Point mutations in a minibinder against the ascorbate-specific PTS EIIA component

The target was the EIIA component of the ascorbate-specific phosphotransferase system (PTS) from Gammaproteobacteria.

Target sequence: MLKALLVEANAIQLQVDAKNWQEALDIAARPLLEHHFINPSYLHAIKTTTEETGPYYVFEDERFALPHARPEDGVNRLGFSLVTLKHPITIQSSPEVDLIIMLCALDGHSHIEQGLRPIFERLSDARIREQLKQATTKEEVLNLL

Starting sequence of the 75-residue binder: DREEREVMKSLKFFSKFVIYFLQGQENSDDGTERSELFELLLDMAVDYLRKRGASAEAIDEFRREFQEFIKAVRR

The site on the target combined loop residues, including Y56, F59, D61, H68 and R70, with a helical stretch from G108 to S124. The binder faced it with two helices and the loop between them. All structures and binding outcomes here were predicted by computation, and none was measured. Each variant was compared with the baseline, meaning the best design up to that point.

Variant 1. The mutation was Q23->V, in binder helix 1, where the glutamine had rested against target Y56. Relative to the starting design, predicted affinity was raised. The valine kept Y56 and also reached target T53, while binder Q25 and E26 gained contacts with target R70. A compact nonpolar side chain probably suited this patch better than a flexible amide. The variant became the baseline.

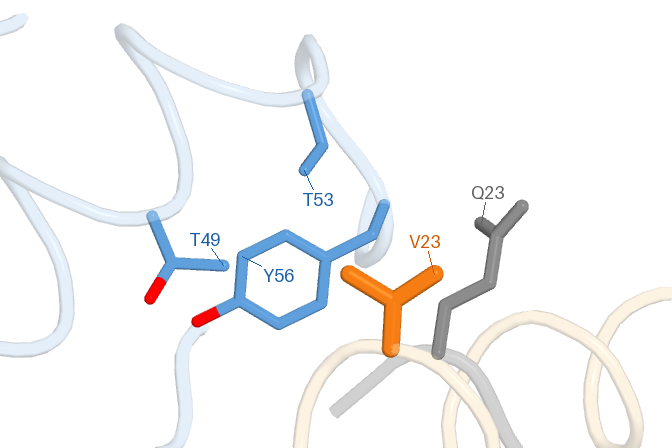
Q23->V beside target T49, T53 and Y56, with the old side chain in gray, the new one in orange and target residues in blue. Dashes in these pictures mark polar contacts in a single prediction; the text goes by what most predictions agree on, which may be fewer bonds.

Variant 2. Y20->F removed the hydroxyl from a helix 1 tyrosine that had touched target Y57, F59, L66, H68, H111 and L116, with a hydrogen bond to H111 and a backbone hydrogen bond to H68. Following this mutation, the binder was predicted to bind far less tightly. The pose shifted, leaving the phenylalanine against target T49 and Y56. The hydroxyl may have been what anchored the ring in its original place.

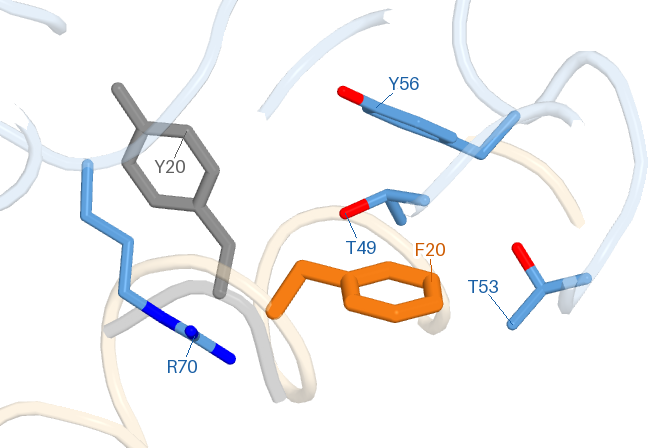
Y20->F, shown with target T49, T53, Y56 and R70.

Variant 3. L40->P replaced a helix 2 leucine that had lain against target H109, I112 and E113. The mutation was a large loss for modelled binding. Proline kept only I112, and the binder loop lost contacts with target R70, P71 and G108. Lacking a backbone amide hydrogen, proline probably disturbed the helix as well as covering less surface.

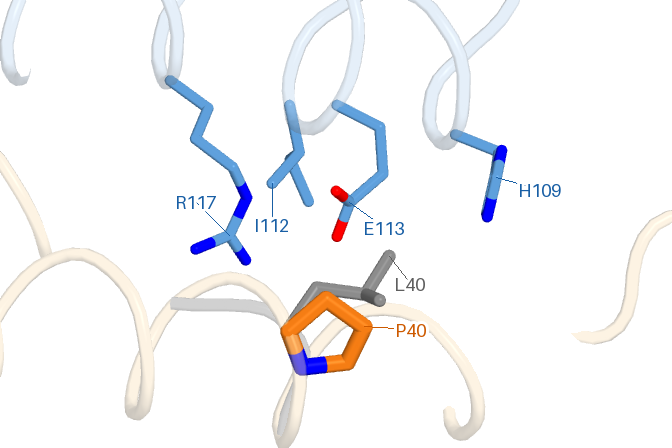
L40->P, shown with target H109, I112, E113 and R117.

Variant 4. F21->V shortened a helix 1 residue that had packed against target H111, I112 and L116. Once valine was in place, the binder was computed to bind much more loosely. The valine only grazed H111, the pose changed, and binder Y20 left target Y57, F59 and L66. The large ring seemed necessary to fill the space against the target helix.

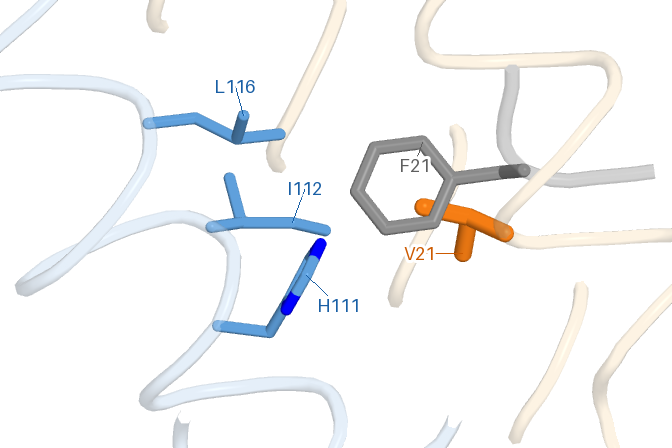
F21->V, shown with target H111, I112 and L116.

Variant 5. E26->V altered a binder loop residue that had made a backbone hydrogen bond to target R70. When it was applied, predicted binding weakened. Valine made no lasting contact, binder Q25 lost target R70, and binder S28 lost target R70 and E72. Because the original bond involved the backbone, the effect was probably indirect, through the shape of the loop.

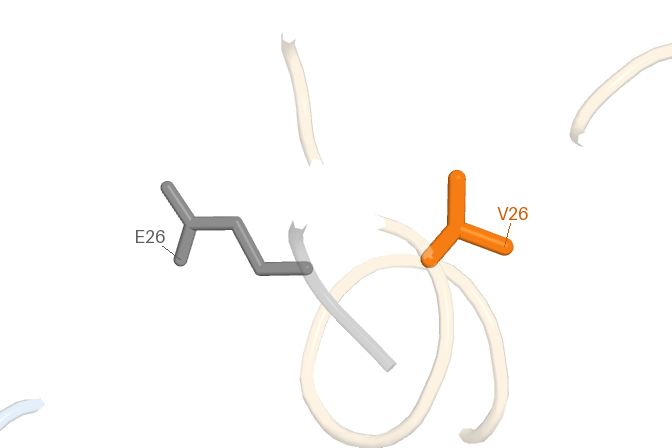
E26->V, with no target residue near enough to draw.

Variant 6. G24->I added bulk in helix 1, where glycine had only brushed target Y56, H68, A69 and R70. The mutation greatly weakened predicted binding. Isoleucine met R70, but the binder moved and its K12, K16 and Y20 lost contacts. The absence of a side chain had likely let the helix sit close to the target.

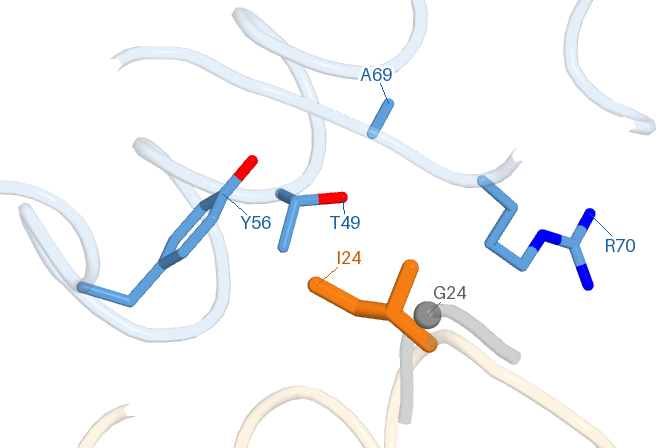
G24->I, shown with target T49, Y56, A69 and R70.

Variant 7. Y20->L put an aliphatic residue in place of the tyrosine that had spanned target Y57, F59, L66, H68, H111 and L116. Relative to the baseline, computed affinity was sharply lowered. Leucine retained Y57, F59, L66 and H68 but lost H111, L116 and the hydrogen bonds, and binder Q25 let go of target H68. Together with the phenylalanine result, this suggested that hydrophobic packing could not replace the reach and hydroxyl of tyrosine.

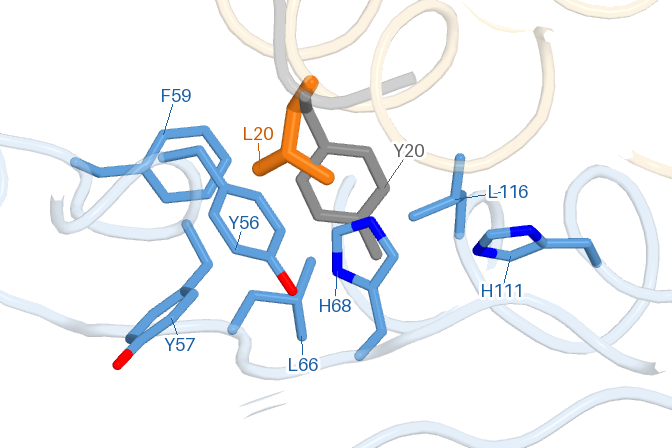
Y20->L, shown with target Y56, Y57, F59, L66, H68, H111 and L116.

Variant 8. S28->G removed a binder loop side chain that had touched target R70 and hydrogen-bonded to target E72. Following the mutation, the binder was expected to hold the target much less tightly. Glycine made no stable contact, the pose shifted, and binder Y20 lost part of its packing. Loss of the E72 bond, perhaps with added flexibility, may have unfastened the loop.

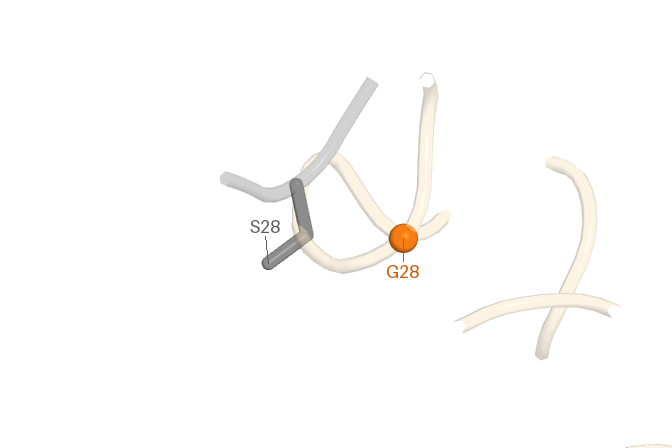
S28->G, with no target residue near enough to draw.

Variant 9. Y48->H changed a helix 2 residue that had contacted target F120 and S124. The mutation was binding-neutral in the prediction, and the baseline stood. Histidine kept F120 but not S124, which suggested that the S124 contact contributed little.

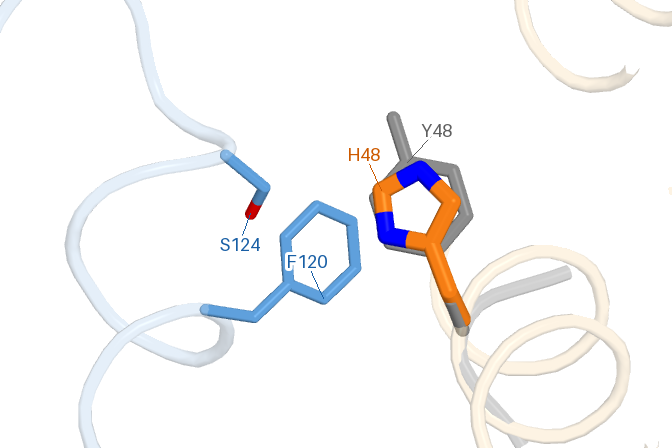
Y48->H, shown with target F120 and S124.

Variant 10. F13->D put an acid in helix 1, where phenylalanine had packed against target F59, E62 and F120. Once it was introduced, the modelled binder bound far more loosely. Aspartate kept F59 but lost F120 and lay near the like charge of E62, and the pose changed. Lost hydrophobic contact and charge repulsion probably both contributed.

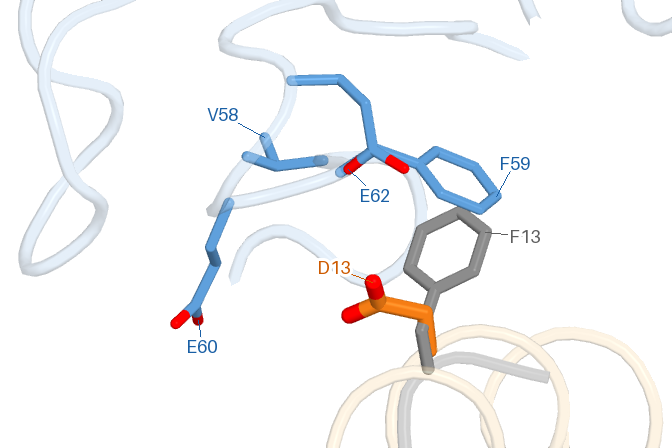
F13->D, shown with target V58, F59, E60 and E62.

Variant 11. E26->M placed an unbranched nonpolar side chain at the loop position with the backbone bond to target R70. When it was applied, the computed hold on the target weakened. That bond disappeared, as did the contacts of binder Q25 with target R70 and binder D30 with target P71. Since valine had fared similarly, glutamate may have helped position the loop, possibly through its charge.

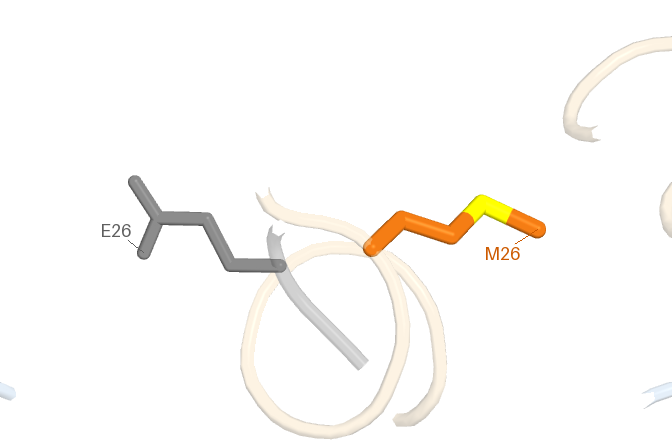
E26->M, with no target residue near enough to draw.

Variant 12. G24->P replaced the helix 1 glycine that had lightly touched target Y56, H68, A69 and R70. The mutation severely weakened modelled binding. Proline packed against Y56, H68 and A69, but neighbouring binder Q25 lost its hydrogen bonds to target H68 and A69. As with isoleucine, there seemed to be too little room for a side chain, and proline may also have strained the helix.

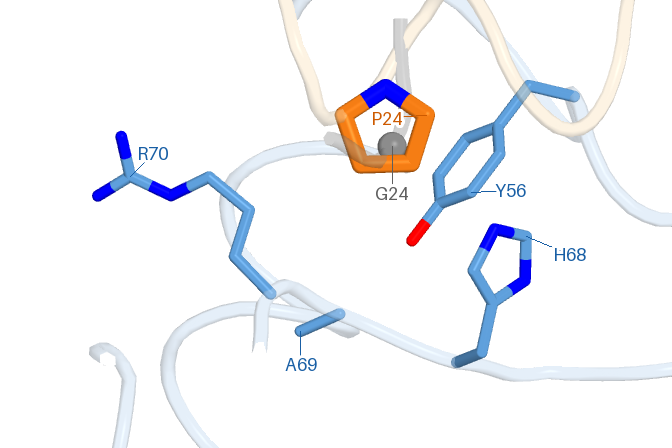
G24->P, shown with target Y56, H68, A69 and R70.

Variant 13. S28->T added a methyl group to the loop serine that had engaged target R70 and E72. Against the baseline, predicted affinity was much lower. Threonine held neither contact, the binder shifted, and its Y20 came off target Y57 and F59. A hydroxyl alone was apparently insufficient, and the branched side chain may not have fitted the loop.

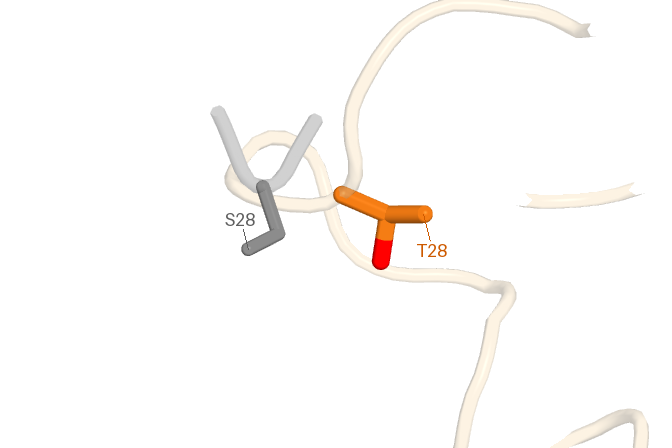
S28->T, with no target residue near enough to draw.

Variant 14. D43->E lengthened a helix 2 acid that had made only glancing contact with target R117. Following this mutation, the binder was predicted to bind about as tightly as the baseline, which was retained. Glutamate likewise just skimmed R117, consistent with a peripheral position that accepted either acid.

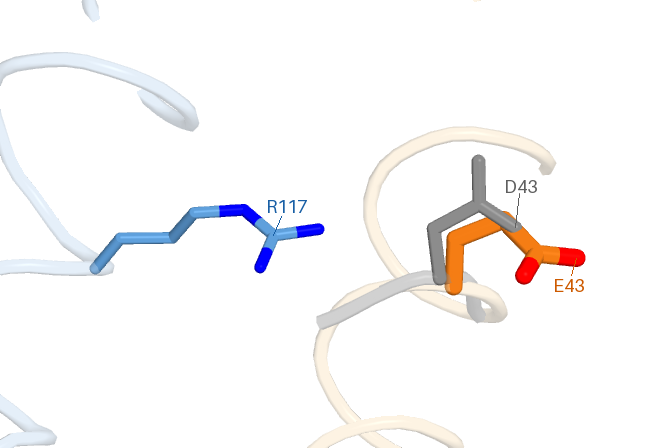
D43->E, shown with target R117.

Variant 15. S28->Q put a longer polar side chain where serine had met target R70 and E72. The mutation was a large loss for computed binding. Glutamine found no steady partner, binder F13 lost target E62, and binder Y20 lost target Y57 and F59. Taken with glycine and threonine, this implied that the position needed both the small size and the hydroxyl of serine.

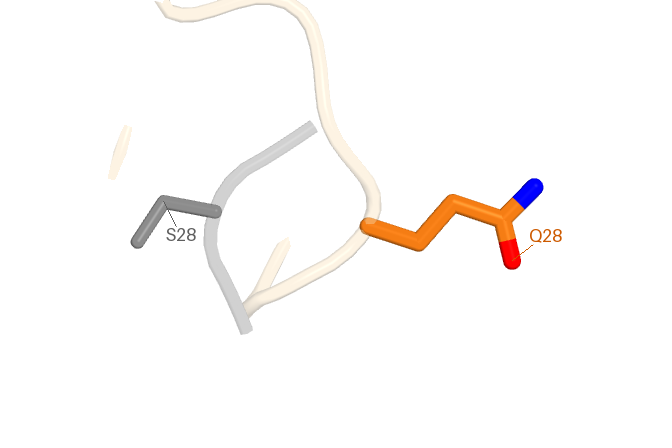
S28->Q, with no target residue near enough to draw.

Variant 16. D43->P placed proline in helix 2, at the aspartate that had grazed target R117. When it was applied, modelled binding weakened. Proline had no persistent contact, and although binder F13 and K16 gained some, binder S28 lost target R70 and E72. As the aspartate had touched so little, distortion of the helix was the likelier cause.

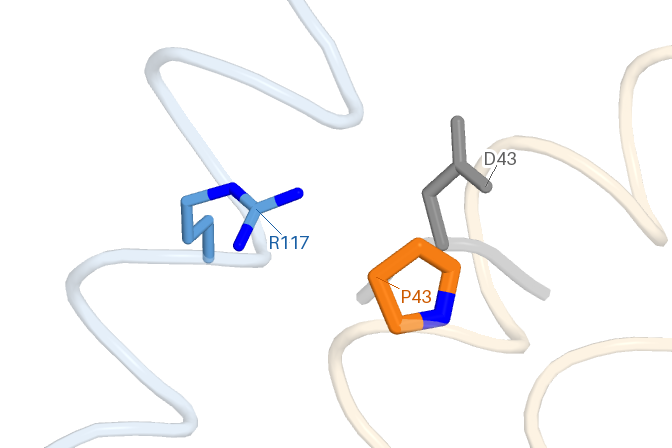
D43->P, shown with target R117.

Variant 17. Q25->Y changed the end of helix 1, where glutamine had touched target H68 and R70 and hydrogen-bonded to H68 and the backbone of target A69. Once tyrosine was in place, the binder was predicted to bind more tightly. The ring lay against target H68, A69, R70, P71, G108 and H111, and a hydrogen bond to H111 formed. This broader contact, bridging the target's loop and helix, probably outweighed the lost glutamine bonds. The variant, which also carried V23, became the baseline.

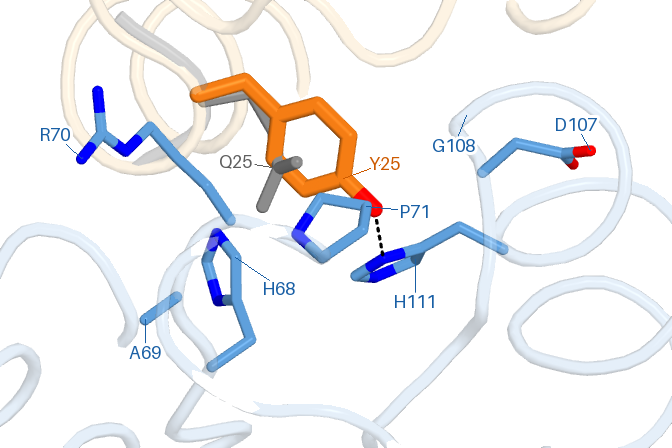
Q25->Y, shown with target H68, A69, R70, P71, D107, G108 and H111.

Variant 18. K12->Y replaced a helix 1 lysine that had formed a salt bridge with target D61. The mutation greatly weakened predicted binding. Tyrosine made no lasting contact, the pose moved, and binder Y20 lost its hydrogen bonds to target H68 and H111. The charge pair may have kept this end of the helix in register.

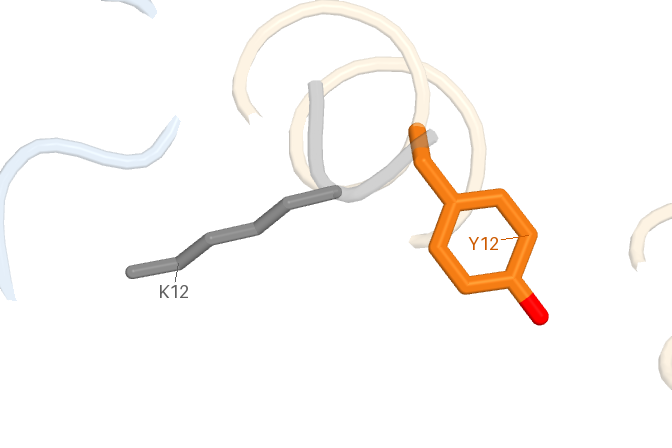
K12->Y, with no target residue near enough to draw.

Variant 19. Y48->F removed the hydroxyl from the helix 2 tyrosine, which in this baseline had touched only target S124. Computed affinity was neither clearly raised nor lowered, and the baseline was kept. Phenylalanine made the same contact, so the hydroxyl appeared dispensable.

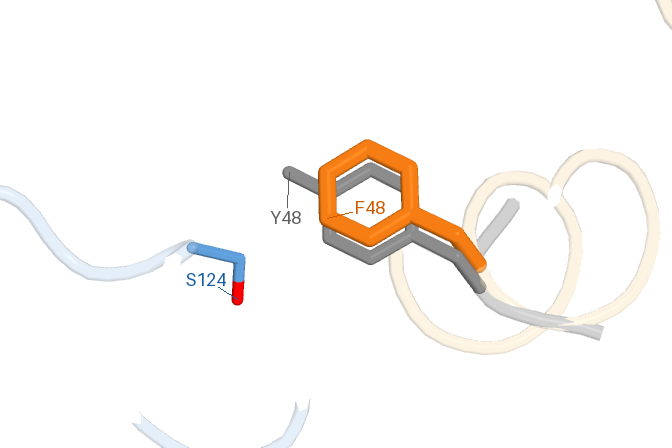
Y48->F, shown with target S124.

The best design overall carried Q23->V and Q25->Y. It was predicted to bind far better than the starting design, and its interface was modelled with confidence.

Final sequence: DREEREVMKSLKFFSKFVIYFLVGYENSDDGTERSELFELLLDMAVDYLRKRGASAEAIDEFRREFQEFIKAVRR

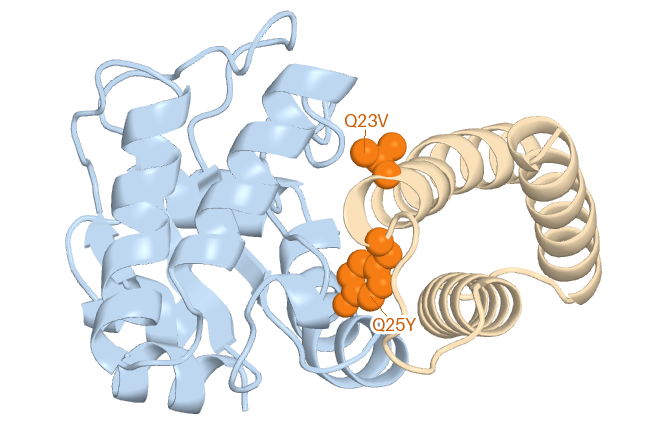
The whole final complex, with the target in pale blue, the binder in pale orange and the side chains changed by Q23->V and Q25->Y as orange spheres.

For this target, the predictions favored a binder with an aromatic face on helix 1. Binder F13 lay against target F59 and F120, and binder F21 against target H111, I112 and L116, while tyrosines at binder positions 20 and 25 each packed against target H68 and hydrogen-bonded to target H111. Around that face, they favored a small nonpolar valine at 23, glycine at 24 for a close approach, and lysine at 12 opposite target D61. In the binder loop they favored glutamate at 26 and serine at 28, by target R70 and E72, and in helix 2 leucine at 40, against target I112. Binder position 43 accepted either acid, and position 48 accepted each aromatic ring tried.

The predictions disfavored proline in either helix, bulk at 24, a smaller side chain at 21, and loss of the tyrosine hydroxyl at 20. They also went against an acid at 13 near target E62, an uncharged ring at 12, nonpolar residues at 26, and every replacement tried for the serine at 28.